Scientist: The target is a clan AA aspartic protease from Planctomycetales, possibly one domain of it. The site is mostly strands and their neighbouring loops, and the binder is a nanobody, numbered sequentially along its chain.

Target: MIGYVDEKLRALVPIRIASPGSYSFQPCWAWVDTAFNGTVVLPRSIAESLQLPMESSADAVLADGTIVAMETFRCQIEWLGGTYETQIVTNEGEYPLLGTMLLSGKCLTIDCVSRNVSIR

Starting nanobody: QVQLVESGGGLVRTGGSLRLSCAASGSIKKIVMWKWYRQAPGLQREWIATIFSDGKTNYASSVEGRFTGSRENEETVYLYLNNLEPEDTAVYYCEVIDKVTPEAYWGQGTQVTVSS

Colleague: All structures and outcomes here are computed, not measured, so changes in binding are a model's predictions. The nanobody's CDR1 meets target Y4, R115 and N116, CDR2 meets V113 to R115, and CDR3 lies along W29.

Scientist: The first variant has mutations M33E in CDR1 and V100D in CDR3. M33 rests against target Y4 and R115, while V100 grazes W29. What happens?

Colleague: The modelled interaction is essentially unchanged, so the starting design remains the incumbent. E33 keeps target Y4 and forms a salt bridge with R115, for no net benefit.

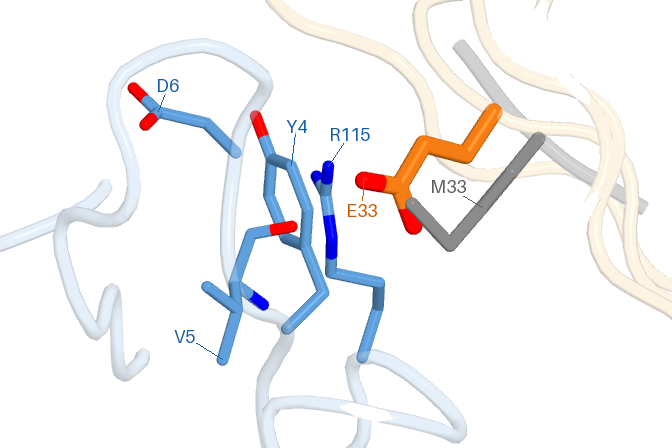
M33E near target Y4 and R115, with the old side chain gray, the new orange and target residues blue. Dashes in these pictures mark polar contacts in a single prediction; some don't hold up in repeat predictions, and the text doesn't count them.

Scientist: What about P102W? That CDR3 proline nestles against target P14, P27, C28 and W29.

Colleague: The modelled interaction gets much weaker, and the nanobody cannot be placed reliably. Tryptophan is probably too bulky there.

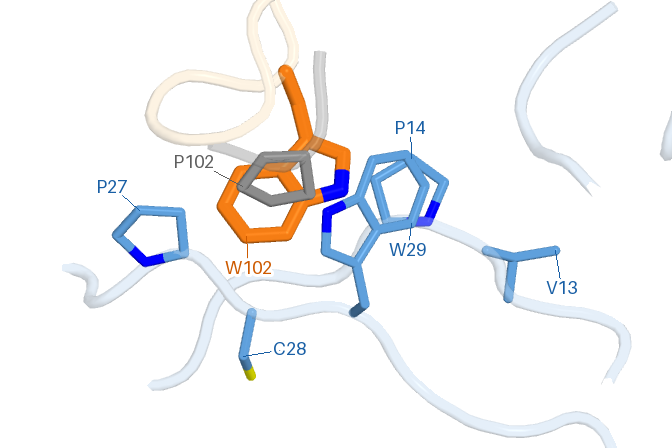
P102W near target P14, P27, C28 and W29.

Scientist: And M33Y with T101E? M33 contacts target Y4 and R115; T101, in CDR3, only brushes W29.

Colleague: The modelled interaction gets stronger, making this the incumbent. Y33 lies against target Y4 to D6 and hydrogen-bonds to R115 and the backbone of V5 to E7. E101 skims P27 and W29. Either mutation could be responsible.

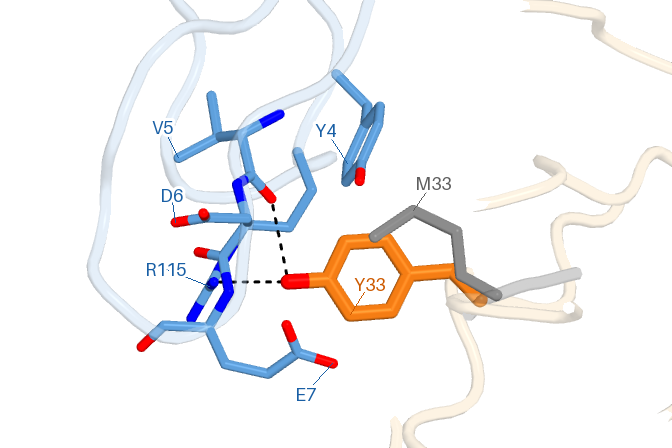
M33Y near target Y4 to E7 and R115.

Scientist: Next come V32Y, K99V and E101I. V32 in CDR1 touches target Y4, K99 in CDR3 makes a backbone hydrogen bond to W29, and E101 skims P27 and W29.

Colleague: Together they weaken the modelled interaction. Y32 trades target Y4 for a hydrogen bond to E7, while V99 keeps the backbone bond and touches Y4. Losing two CDR3 charges may matter.

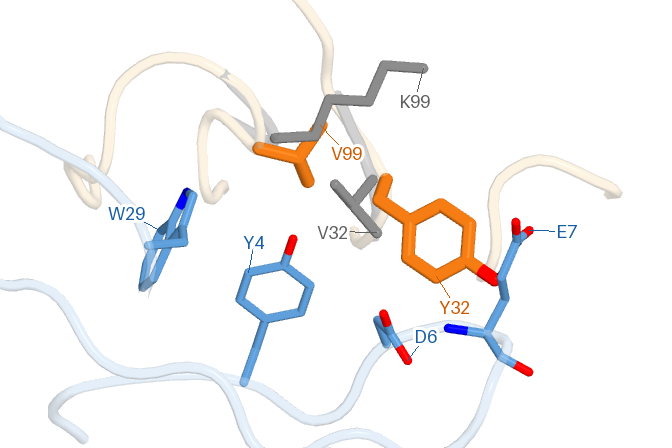
K99V and V32Y near target Y4, E7 and W29.

Scientist: How about Y33M, P102A and E103K? Y33 has its hydrogen-bond network, P102 sits against target P14 and P27 to W29, and E103 grazes W29.

Colleague: The modelled interaction strengthens, and all three carry forward. M33 contacts just target Y4 and R115, so the tyrosine's network is dispensable here. A102 keeps P27 to W29, K103 still grazes W29, and binder K99 gains a salt bridge to target E94. CDR3 may settle better.

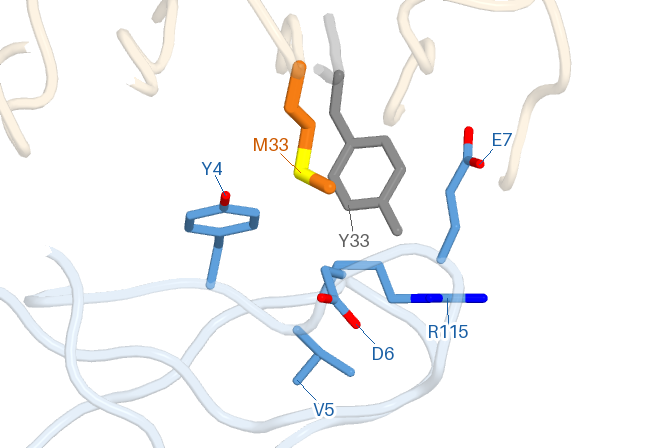
Y33M near target Y4 to E7 and R115.

Scientist: Now M33L with E101T, where M33 touches target Y4 and R115 and E101 brushes P27?

Colleague: A much weaker modelled interaction. L33 keeps target Y4 but loses R115, and binder D98 loses its backbone bond to target W29. The pair doesn't reveal which mutation costs more.

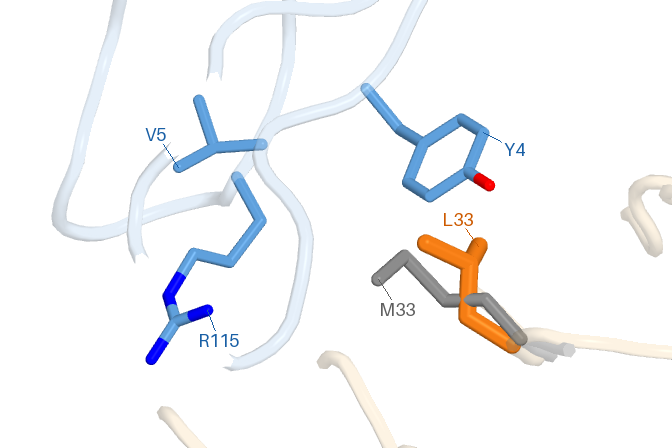
M33L near target Y4, V5 and R115.

Scientist: Suppose E101T comes with K99E, replacing the lysine that bonds to target W29 and E94.

Colleague: The modelled interaction weakens sharply, with no dependable placement. A glutamate at 99 might repel target E94, but that mutation isn't isolated.

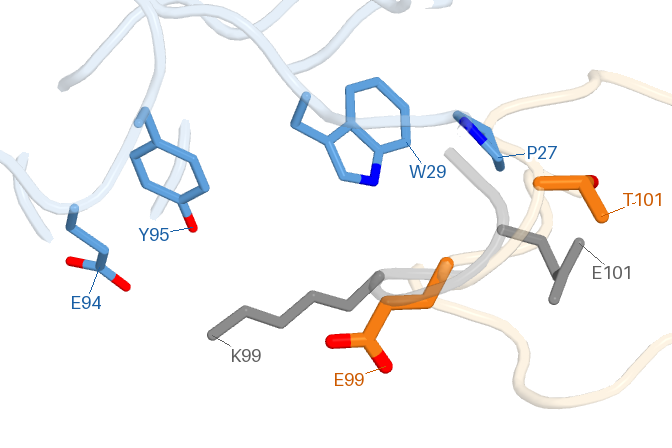
K99E and E101T near target P27, W29 and E94.

Scientist: And E101T alone, given that E101 hardly meets target P27?

Colleague: It suffices to make the modelled interaction much weaker. T101 still brushes target P27, but binder M33 and K35 lose contacts with R115, and D98 its bond to W29. The local contact doesn't explain this; glutamate may support the loop's shape. The two preceding losses therefore needn't come from M33L or K99E.

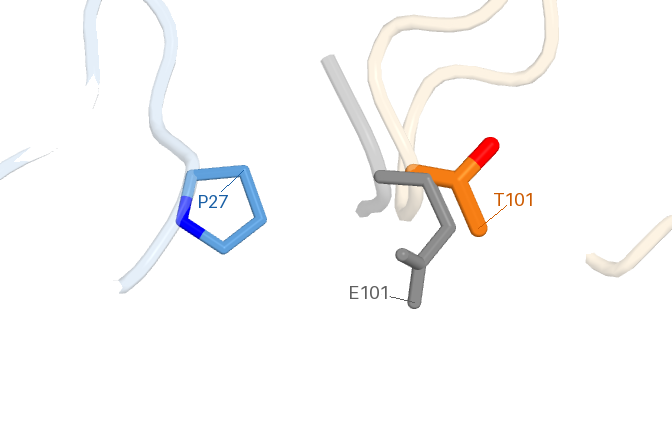
E101T near target P27.

Scientist: What of M33A with D98N? M33 lies against target Y4 and R115, and D98's backbone bonds to W29.

Colleague: The modelled interaction gets far weaker. N98 keeps the bond, but A33 has no stable target contact. Alanine is probably too short, though D98's lost charge could contribute.

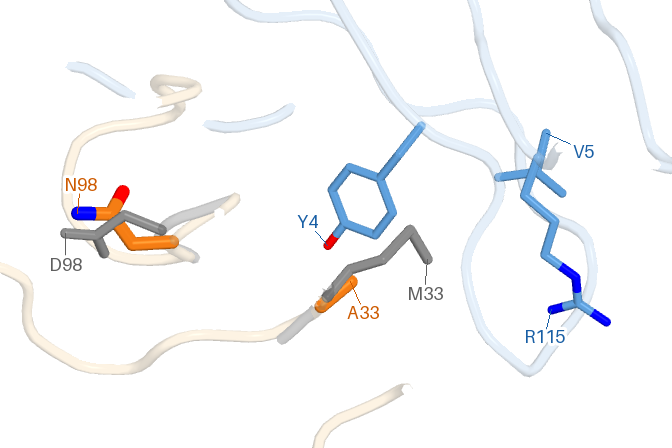
M33A and D98N, with target Y4, V5 and R115.

Scientist: Then D54N, K99V and E101N? D54 in CDR2 has no lasting contact, K99 engages target W29 and E94, and E101 skims P27.

Colleague: The modelled interaction weakens greatly. N54 stays uninvolved, and V99 keeps the backbone bond but cannot pair with target E94. Losing that salt bridge or E101 could explain it.

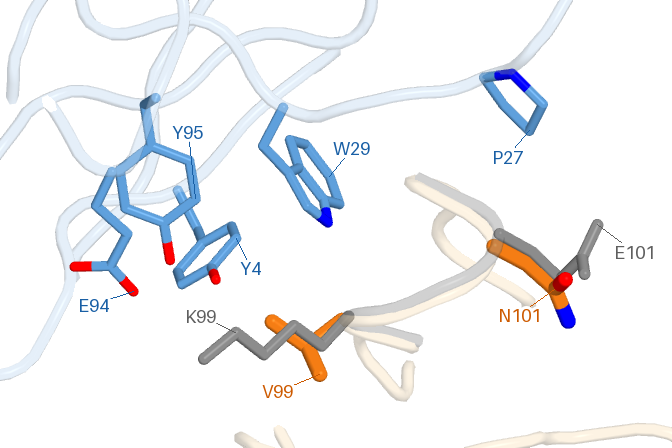
K99V and E101N near target P27, W29 and E94.

Scientist: Consider K35Q with T50D. K35 in CDR1 hydrogen-bonds to target N116 and the R115 backbone, and T50 in CDR2 to the S114 backbone.

Colleague: The modelled interaction becomes much weaker. Q35 bonds to target S114 instead, D50 forms a salt bridge with R115, and binder M33 loses R115. The new charge pair apparently cannot replace the original hydrogen bonds.

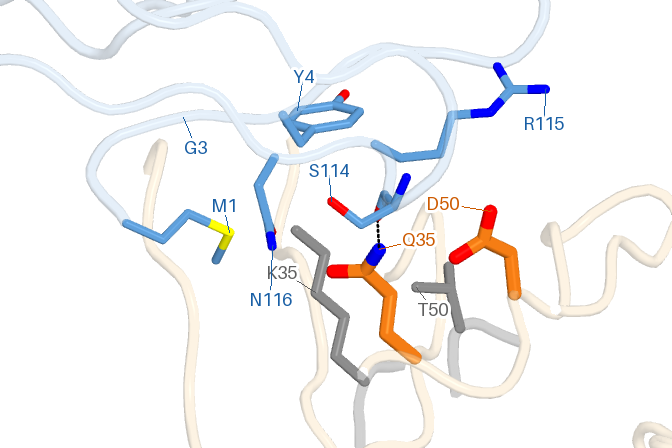
K35Q and T50D near target S114, R115 and N116.

Scientist: What do I97E and E101I do? I97 in CDR3 sits against target Y4 and W29, and E101 grazes P27.

Colleague: They make the modelled interaction weaker. E97 touches both rings and I101 gains a backbone bond to target W29, but binder K99 swaps W29 and E94 for E7. A carboxylate probably suits those aromatics poorly, though E101 is also gone.

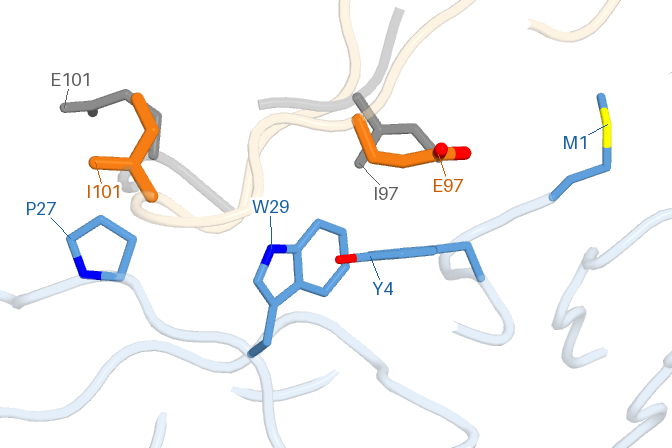
I97E and E101I near target Y4, P27 and W29.

Scientist: And F52T, replacing the CDR2 ring that lies against target R115?

Colleague: The modelled interaction holds about level, and the incumbent stays. T52 makes no stable contact, but binder T50 now touches target R115, perhaps compensating. The ring seems dispensable.

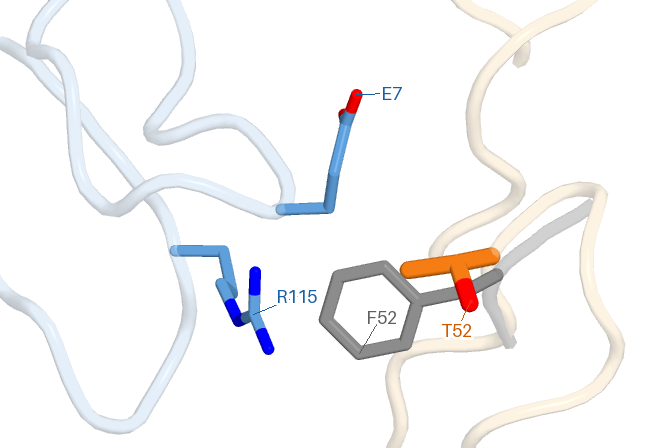
F52T near target E7 and R115.

Scientist: How do N58T, V100M and A102V fare? N58 in CDR2 bonds to the target V113 backbone, V100 brushes P27, and A102 contacts P27 to W29.

Colleague: The modelled interaction gets weaker. T58 keeps its bond, M100 loses contact, and V102 adds target P14, while binder D98 loses its bond to W29. Branched valine may nudge the loop away.

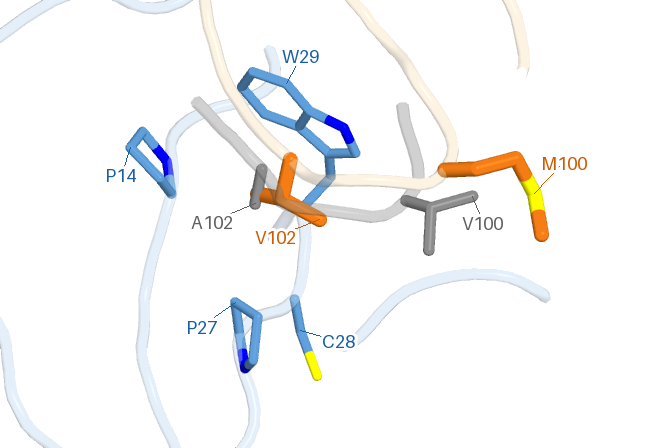
A102V and V100M near target P14 and P27 to W29.

Scientist: What about F52Q with E95L? F52 contacts target R115, and binder E95 in CDR3 touches target M1.

Colleague: The modelled interaction gets stronger, giving a new incumbent. Q52 retains target R115. Binder L95, A104 and W106 gather around target I2, and K99 bonds to target Y95, although hydrogen bonds to N116 and V113 disappear. The hydrophobic cluster is a plausible cause, but E95L isn't isolated.

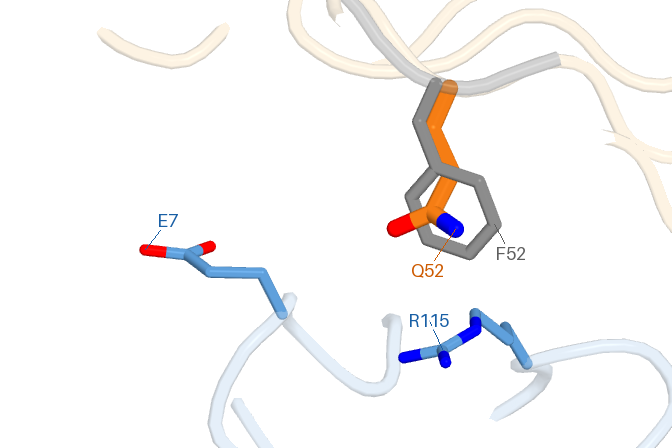
F52Q near target E7 and R115.

Scientist: Next is M33E with D98V. M33 touches target Y4 and R115, and D98's backbone bonds to W29.

Colleague: A far weaker modelled interaction results. E33 pairs with target R115 but leaves Y4, V98 only grazes W29, and binder L95 and A104 lose I2. M33E was tolerated in an earlier setting, which casts suspicion on D98V.

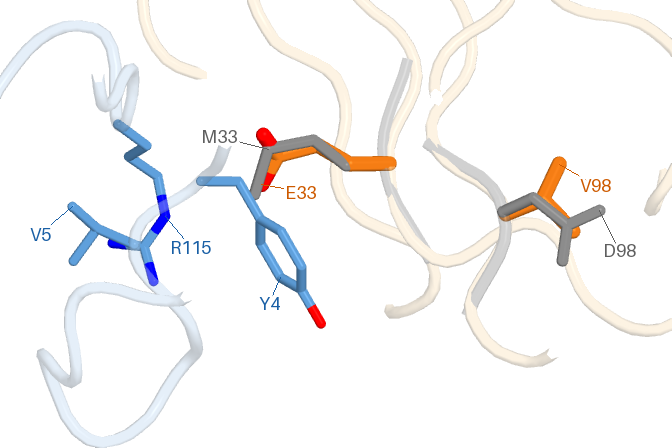
M33E and D98V, with target Y4, V5 and R115.

Scientist: And Q52Y with A102L? Q52 lies against target R115, and A102 against P27 to W29.

Colleague: The modelled interaction gets much weaker, leaving no trustworthy pose. Position 52 has accommodated a ring before, so crowding by L102 is the likelier cause.

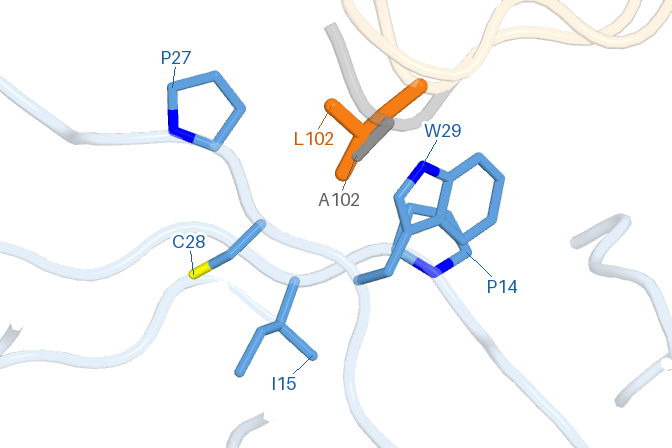
A102L near target P14 and P27 to W29.

Scientist: What does K35R do? K35 now bonds only to the target R115 backbone.

Colleague: It strengthens the modelled interaction and joins the incumbent. R35 keeps that bond and adds others to target N116 and the G3 backbone. Its longer reach and multiple hydrogen-bond donors probably let it bridge the two strands.

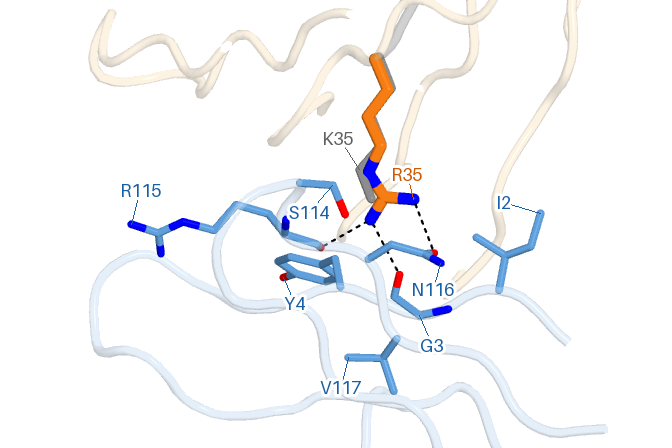
K35R near target G3, R115 and N116.

Scientist: And L95M with D98K? Binder L95 touches target I2, and D98's backbone bonds to W29.

Colleague: The modelled interaction weakens greatly, and the pose shifts. K98 keeps the bond, but M95 only brushes target M1. Binder R35 leaves target G3 for V5 and E7, coming close to the like-charged R115. Either lost hydrophobic contact or the charge reversal could be responsible.

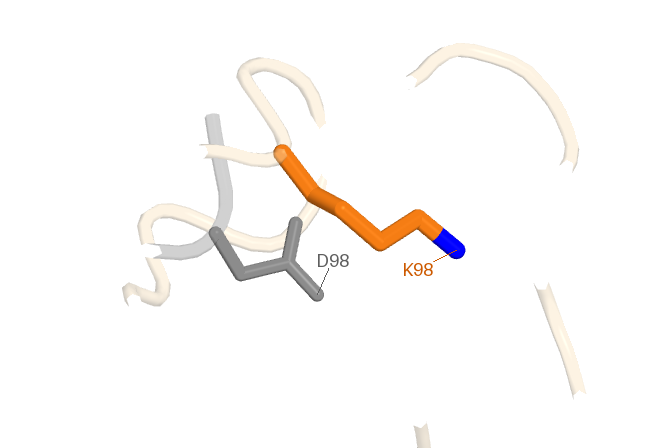
D98K, with no target residue close enough to be drawn.

Scientist: Which design is best overall?

Colleague: The one carrying K35R, F52Q, E95L, T101E, P102A and E103K. Its modelled interaction is far stronger than the start's, with a confidently predicted interface in which binder E101 makes a backbone bond to target R16.

Final nanobody: QVQLVESGGGLVRTGGSLRLSCAASGSIKKIVMWRWYRQAPGLQREWIATIQSDGKTNYASSVEGRFTGSRENEETVYLYLNNLEPEDTAVYYCLVIDKVEAKAYWGQGTQVTVSS

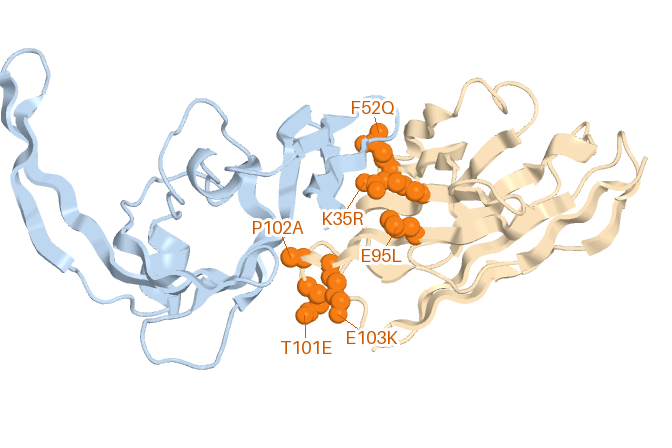
The final complex, with the target pale blue, the binder pale orange and changed side chains as orange spheres.

Scientist: So what does this target want from a binder?

Colleague: The predictions favor hydrophobic cover for its strands: binder V32, M33 and I97 on target Y4, I97 also on W29, and L95, A104 and W106 around I2. They favor arginine at binder 35, bonding to target G3, R115 and N116, with W47 and T50 holding the S114 loop. Along target W29, they favor backbone bonds from D98 and K99, glutamate at 101 and a small residue at 102. Position 52 is more forgiving.

They disfavor bulk at 102 and threonine at 101 and, less certainly because mutations came together, replacing D98, K99 or I97, or shrinking 33 to alanine. No variant that adds a salt bridge to target R115 strengthens the modelled interaction.